Designing a minibinder against a YhcH/YjgK/YiaL family protein

The target is a YhcH/YjgK/YiaL family protein from Dielma fastidiosa.

Target sequence: MIYDTLNNMHLYKGIHPNLDRVIEMIQTHDLSQLPMGKTIIEEDLCWVNRMTYQTKPQAECRFEAHRLYGDVQISLIGCEYMGYTPLADIKLCDDYDPDRDIVHGSGSPLTLCCLNQQMAAVFFAEDAHMAKINPSLETVDKLCFKFKL

Starting binder: GLLAELAREVVRRLSEFLRENFPDLKFDVEAENNGGGFLELTLTFVSPEEEQIVEKLKDFLKDLDIELGDDVIGEIEVKFGPDRRVRVRLRIRR

Co-folded model of the target and the binder:
Amino acid sequence: MIYDTLNNMHLYKGIHPNLDRVIEMIQTHDLSQLPMGKTIIEEDLCWVNRMTYQTKPQAECRFEAHRLYGDVQISLIGCEYMGYTPLADIKLCDDYDPDRDIVHGSGSPLTLCCLNQQMAAVFFAEDAHMAKINPSLETVDKLCFKFKL
Amino acid sequence: GLLAELAREVVRRLSEFLRENFPDLKFDVEAENNGGGFLELTLTFVSPEEEQIVEKLKDFLKDLDIELGDDVIGEIEVKFGPDRRVRVRLRIRR
């Protein structure tokens, strides 16, 4: 996984061509102008989903992981904590759903990363992540970029 | 934009209502655009008191719609699923 400032995302160019597309969009667009819902960056390769949700206590959150797409996660409004641990360290709760590209699990986060307006988090297929963590009542306006691995 | 700000306010107000009136309720609320020119807000929860919660929720949403200017919170759909799971969907428009 990568956890760094938005201003430093250019340092991660060259890891994957579809991650490069996401980084380029982050650097060249006013992300606050993205419409709610899905915006295609490159058909089948990259898109961004803008959504809003309420944060929850960590005990109510679960891990997820993806096999086909990596994530770049950015909070436009509000703060949450993103739990991280290696996928190998979680106990799976369900079977992988190939239509949604998702599997869920339980476990303890190895770390919690504060996702405020200055930070980005990148999750690859070997990374399990836990979203929506914040015991304070915060409403988060979230971007989730998908990039084909 | 204006629709995104409205969605965030409805999510915030709904979440606040649920925590104040049902402090032990575990719920998930999210707003997204599934097409059609409006936002869809989805609330999910599991509770043995699901009918009481839905009744109070409908009253709250009616009052909130009036406060927001009427015809902002549209069609409210409630589905009772297996394992006492409830899904409430509503449309947000301006």

Every structure and every effect described here is computed, not measured.

The starting binder is the first template, and the first mutant is Ala7Thr/Ala31Gly/Asn33Thr. Ala7 grazes target Thr52, Ala31 pairs with that residue's backbone, and Asn33 rests on target Met36 and hydrogen-bonds to its backbone. Adding these edits should make binding weaker. Both threonines contact Met36, but the hydrogen bond from position 33 goes, and binder Glu30 leaves target Tyr53. Gly31 keeps the pairing but may loosen the strand.

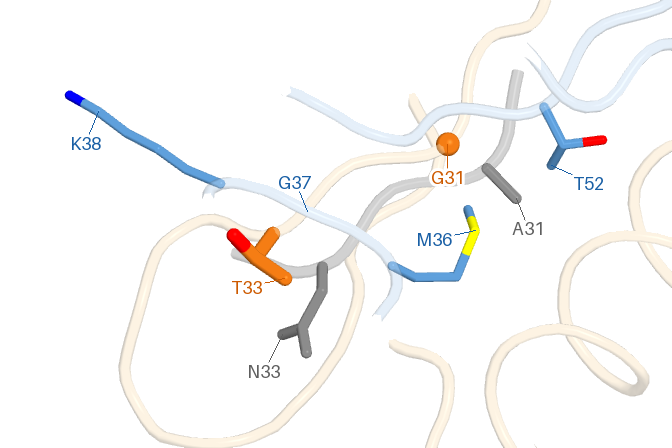
Ala31Gly and Asn33Thr near target Met36, Gly37, Lys38 and Thr52, with old side chains gray, new ones orange and target residues blue. Only one of the repeated predictions is pictured each time, with dashes for its possible hydrogen bonds; the text follows the consensus of the predictions, so the two can differ.

Ala31Val/Val72Ile changes the same strand alanine and a loop valine with no lasting target contact. This mutant is predicted to bind far more weakly than the template. No reliable complex emerges, and the two edits' effects cannot be separated.

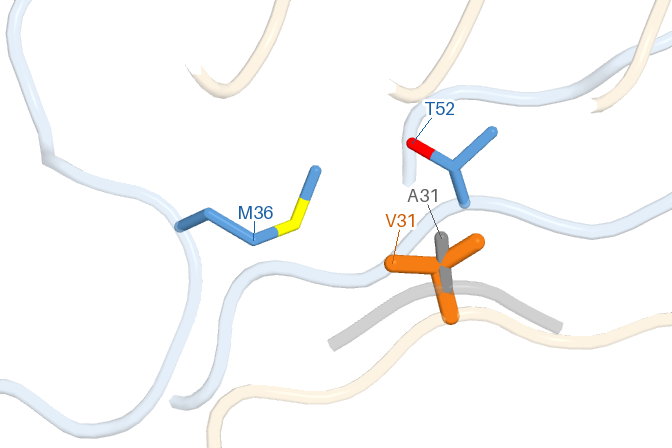
Ala31Val beside target Met36 and Thr52.

In Ala4Leu/Phe27Tyr, the helix alanine lies against target Met36 and the loop phenylalanine brushes target Lys56. The pair seems, in the prediction, to hurt binding badly. The binder finds no convincing position, and either edit could be responsible.

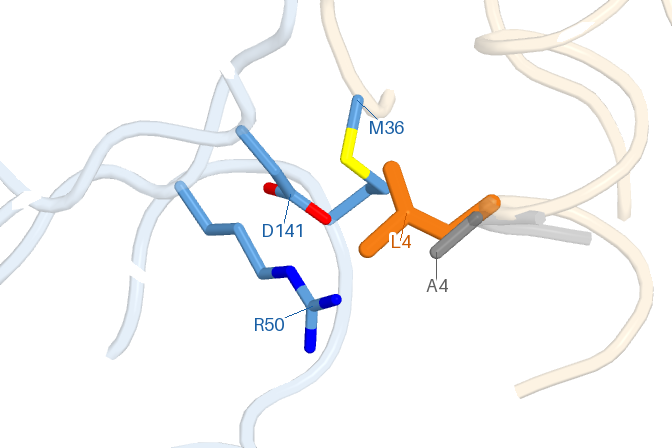
Ala4Leu overlaid on the template's pose, near target Met36, Arg50 and Asp141.

Ala4Gln changes that Met36 contact alone. It probably makes no difference to predicted binding. Gln4 keeps target Met36 and reaches Arg50, so a longer side chain fits here, but the template stays.

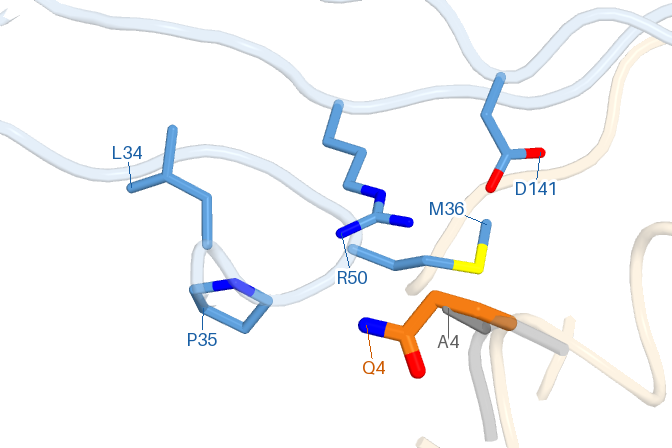
Ala4Gln among target Leu34, Pro35, Met36, Arg50 and Asp141.

Arg19Gln replaces a helix arginine that lies on target Leu137 and hydrogen-bonds to the backbone of Thr55. Following this edit, the modelled complex shows improved binding. Gln19 only skims Leu137, but farther along the helix binder Leu3 and Ala7 meet target Met36, and binder Arg8 forms a salt bridge with target Asp141. The shorter side chain may let the helix seat better. This becomes the template.

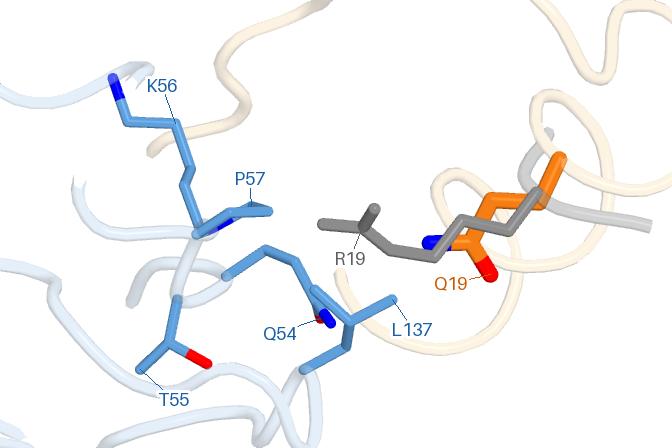
Arg19Gln near target Gln54, Thr55, Lys56, Pro57 and Leu137.

Ala31Val now comes alone, at the residue paired with target Thr52. It should weaken predicted binding. Val31 keeps the pairing and touches target Met36, but binder Leu3 and Ala7 lose Met36, and Arg8 loses its salt bridge. The extra bulk may be nudging the helix away.

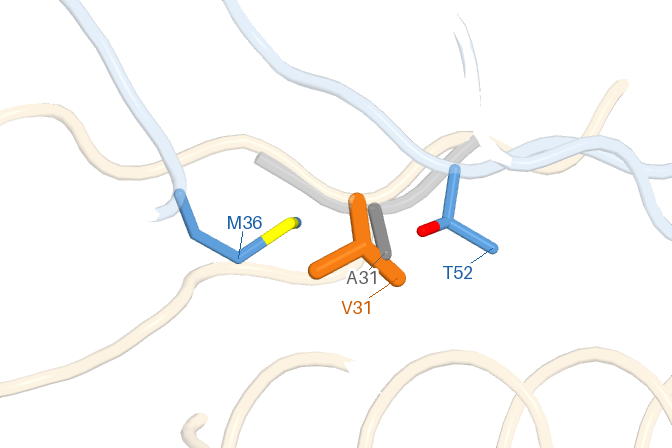
Ala31Val with target Met36 and Thr52.

Arg8Glu reverses a charge that sits against target Thr52, Ile77 and Thr139, pairs with Asp141 and lies close to the like-charged Arg50. The mutant is expected to bind much more weakly than the template. It has no dependable binding mode, plausibly because repulsion from Asp141 outweighs any attraction to Arg50.

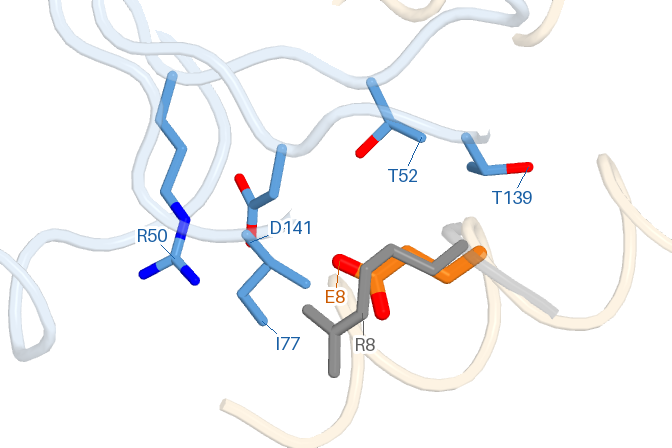
Arg8Glu overlaid on the template's pose, with target Arg50, Thr52, Ile77, Thr139 and Asp141.

Asp28Glu lengthens the strand residue that forms salt bridges with target Lys56 and Lys132. In the prediction, this seems to hurt binding. The bridges survive, so the contacts offer no explanation, though the shorter aspartate may hold its charge in place more easily.

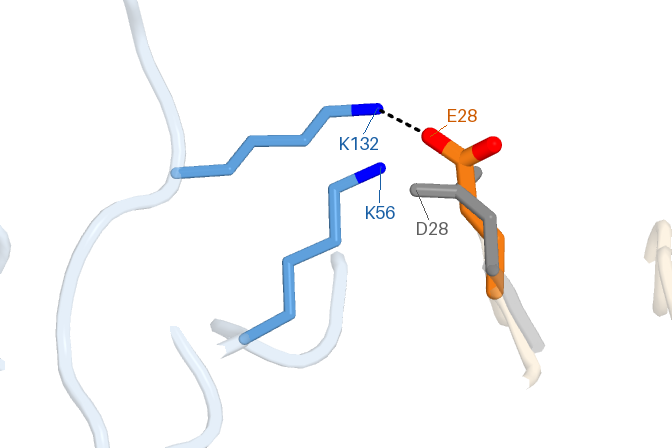
Asp28Glu with target Lys56 and Lys132.

Val11Glu alters a helix residue nestled against target Thr52, Tyr53, Gln54 and Thr139. It probably impairs predicted binding severely. No credible complex forms, likely because a carboxylate in this snug site gives up water without gaining a countercharge.

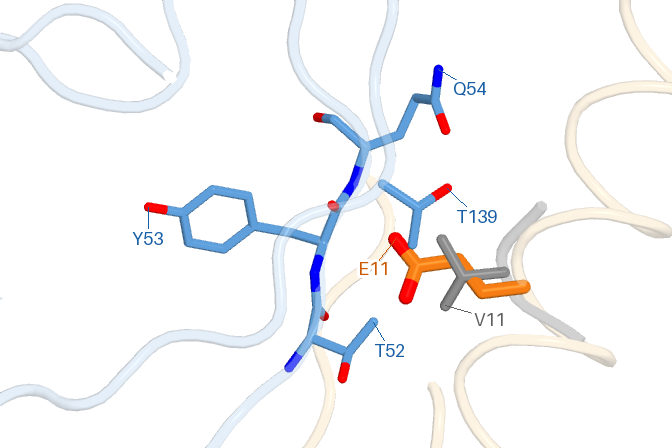
Val11Glu overlaid on the template's pose, against target Thr52, Tyr53, Gln54 and Thr139.

Leu3Lys/Asp28Asn/Ala31Leu changes the binder residues that respectively touch target Met36, bridge the target lysines and pair with target Thr52. With these edits, modelled binding is greatly impaired. The placement becomes uncertain. Charge beside Met36, lost salt bridges and crowding at position 31 could each contribute.

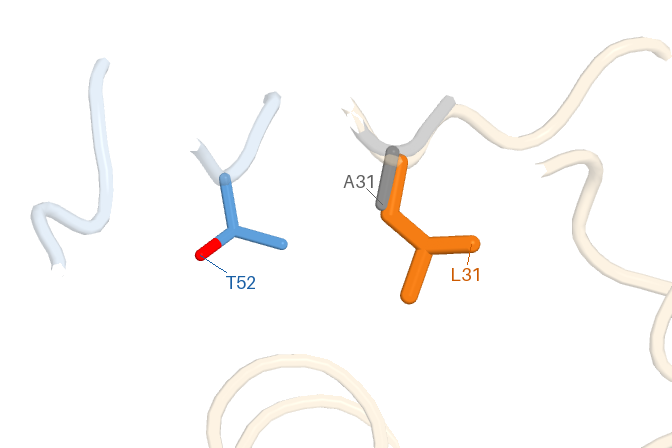
Ala31Leu beside target Thr52.

Phe27Met replaces a loop residue in glancing contact with target Lys56 and Glu60. Adding it is expected to make binding weaker. Met27 makes the same light contacts, yet binder Arg8 parts from target Asp141. Perhaps the ring supports the binder's own fold and so helps position the helix.

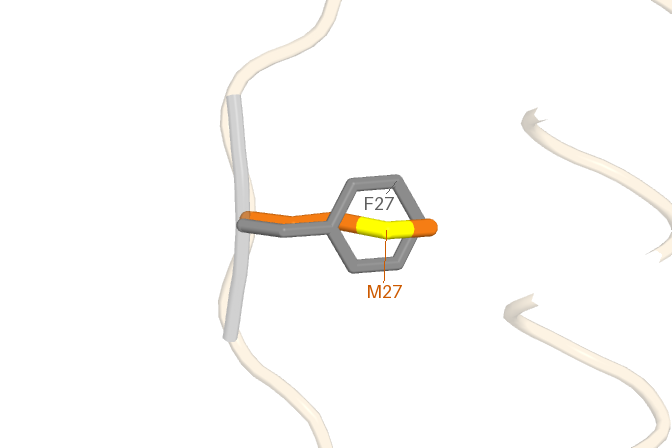
Phe27Met, with no target residue near enough to draw.

Asn33Phe swaps out the asparagine that touches target Met36 and hydrogen-bonds to its backbone. The mutant is a far weaker predicted binder than the template. Phe33 touches Met36 without the hydrogen bond, while binder Leu3 and Ala7 lose Met36 and Arg8 no longer rests on target Asp141. A rigid ring may wedge the helix off this patch.

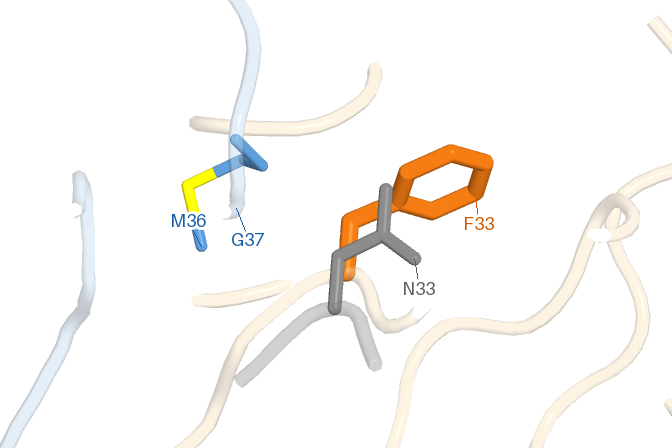
Asn33Phe beside target Met36 and Gly37.

Arg8Leu/Phe27Ala removes both the arginine paired with target Asp141 and the ring near target Lys56 and Glu60. This seems to hurt computed binding. Leu8 keeps target Ile77 and Thr139 but has no polar group for Asp141, and Ala27 falls out of contact. Either loss could matter.

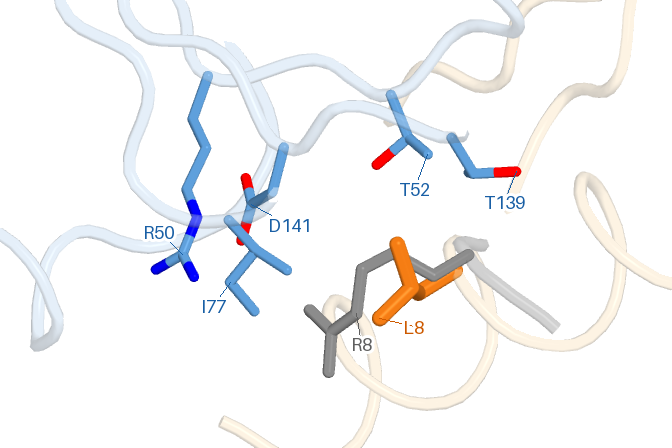
Arg8Leu with target Arg50, Thr52, Ile77, Thr139 and Asp141.

Arg8His/Val29Ile/Glu30Ile changes that arginine again, along with Val29, which pairs with the backbone of target Gln54, and Glu30, which lies on target Tyr53 and forms a salt bridge with Lys132. Together they probably improve predicted binding, and by a large margin. His8 contacts target Ile77 and Thr139 and hydrogen-bonds to Asp141, without the charge clash with Arg50. Ile29 keeps the pairing, Ile30 trades the salt bridge for hydrophobic contact with target Met51 and Tyr53, and binder Arg12 reaches Thr139. Less repulsion and better packing are both plausible causes, and isoleucine suits a strand, but no edit can be credited alone. This becomes the template.

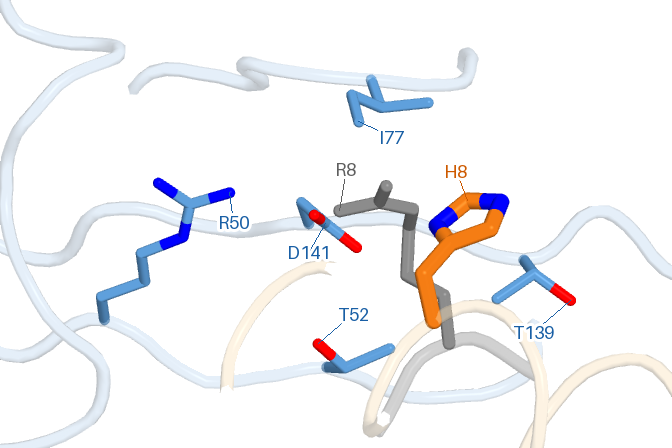
Arg8His with target Arg50, Thr52, Ile77, Thr139 and Asp141.

Asn33Met/Val46Ala changes the asparagine bonded to target Met36 and a second-strand valine away from the interface. Following these edits, the modelled complex shows improved binding. Met33 gives up the hydrogen bond but lies across target Met36 and Gly37, while Ala46 makes no steady contact. A flexible, unbranched chain may fit where threonine and phenylalanine do less well, though Val46Ala could contribute. Both edits enter the template.

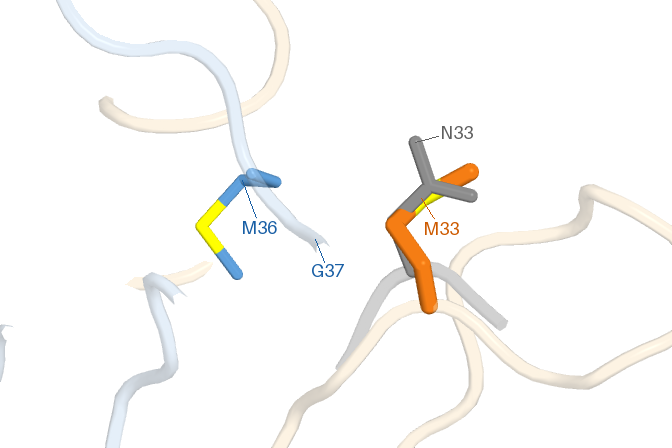
Asn33Met against target Met36 and Gly37.

Glu20Lys/Glu32Gln replaces a helix glutamate clear of the target and a strand glutamate that grazes target Met36 and Met51. Adding the pair should make predicted binding weaker. Lys20 stays clear and Gln32 adds only a faint touch on target Asn49, so the contacts leave the drop unexplained.

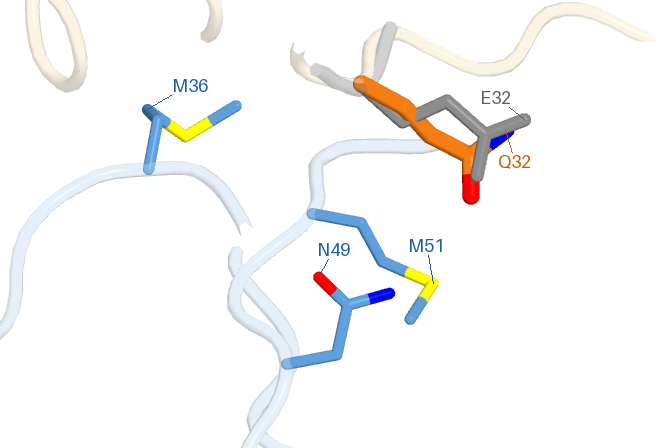
Glu32Gln near target Met36, Asn49 and Met51.

Lys26Pro changes a loop lysine resting on target Glu60. The mutant is predicted to bind about as well as the template. Pro26 hardly reaches Glu60, suggesting that this contact matters little, and the edit is not kept.

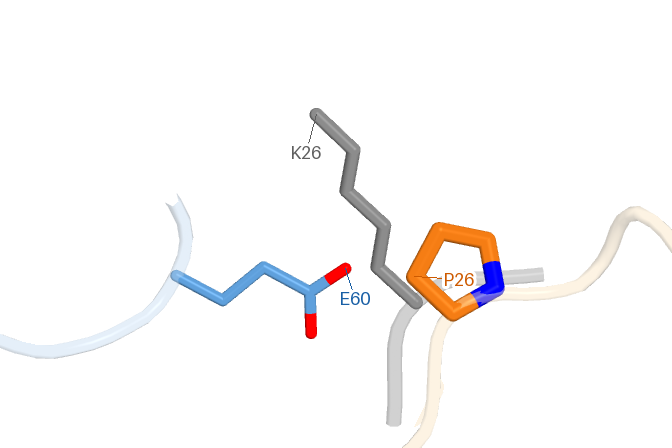
Lys26Pro near target Glu60.

Phe80Tyr adds a hydroxyl to a third-strand residue with no stable target contact. In the prediction, it seems to hurt binding. Tyr80 also stays off the target, so any cause is probably indirect, perhaps disturbed packing within the binder.

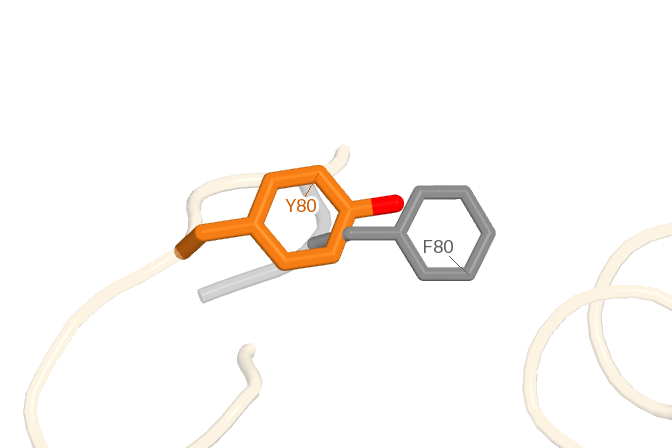
Phe80Tyr, with no target residue near enough to draw.

The best design carries Arg8His/Arg19Gln/Val29Ile/Glu30Ile/Asn33Met/Val46Ala. It has a confidently modelled interface and is predicted to bind far better than the starting binder.

Final binder: GLLAELAHEVVRRLSEFLQENFPDLKFDIIAEMNGGGFLELTLTFASPEEEQIVEKLKDFLKDLDIELGDDVIGEIEVKFGPDRRVRVRLRIRR

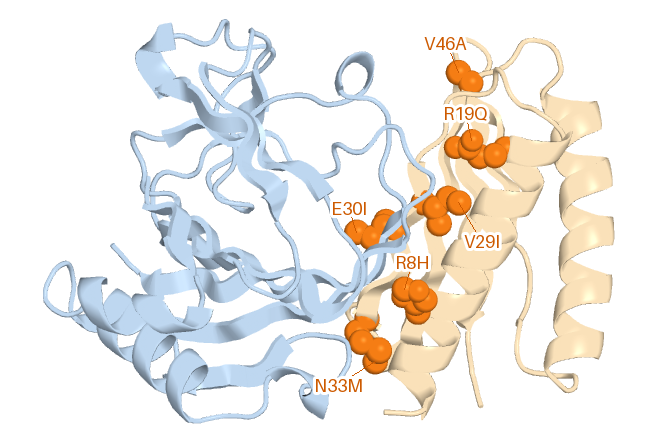
The final complex, with the target pale blue, the binder pale orange and side chains that differ from the start as orange spheres.

For this target, the predictions favor a binder strand paired through positions 29 and 31 with the backbone of target Gln54 and Thr52, and a helix seated alongside. On the strand, they favor aspartate at 28 for target Lys56 and Lys132, alanine at 31, and flexible methionine at 33 over target Met36 and Gly37. The best design also has isoleucines at 29 and 30, the latter on target Tyr53.

On the helix, they favor a compact hydrophobic residue at 11 against target Thr52, Tyr53 and Thr139, and glutamine over arginine at 19, near target Leu137. Position 8 seems to need a side chain that both packs on target Ile77 and Thr139 and hydrogen-bonds to Asp141, as histidine does. Binder Ala4 and Ala7 cover target Met36, and binder Ser15 hydrogen-bonds to target Gln54, though that serine is untested.

The predictions argue against glutamate at binder positions 8, 11 and 28, extra bulk at 31 and a phenylalanine ring at 33. They also favor keeping binder Phe27 and Phe80, although these make little or no contact with the target.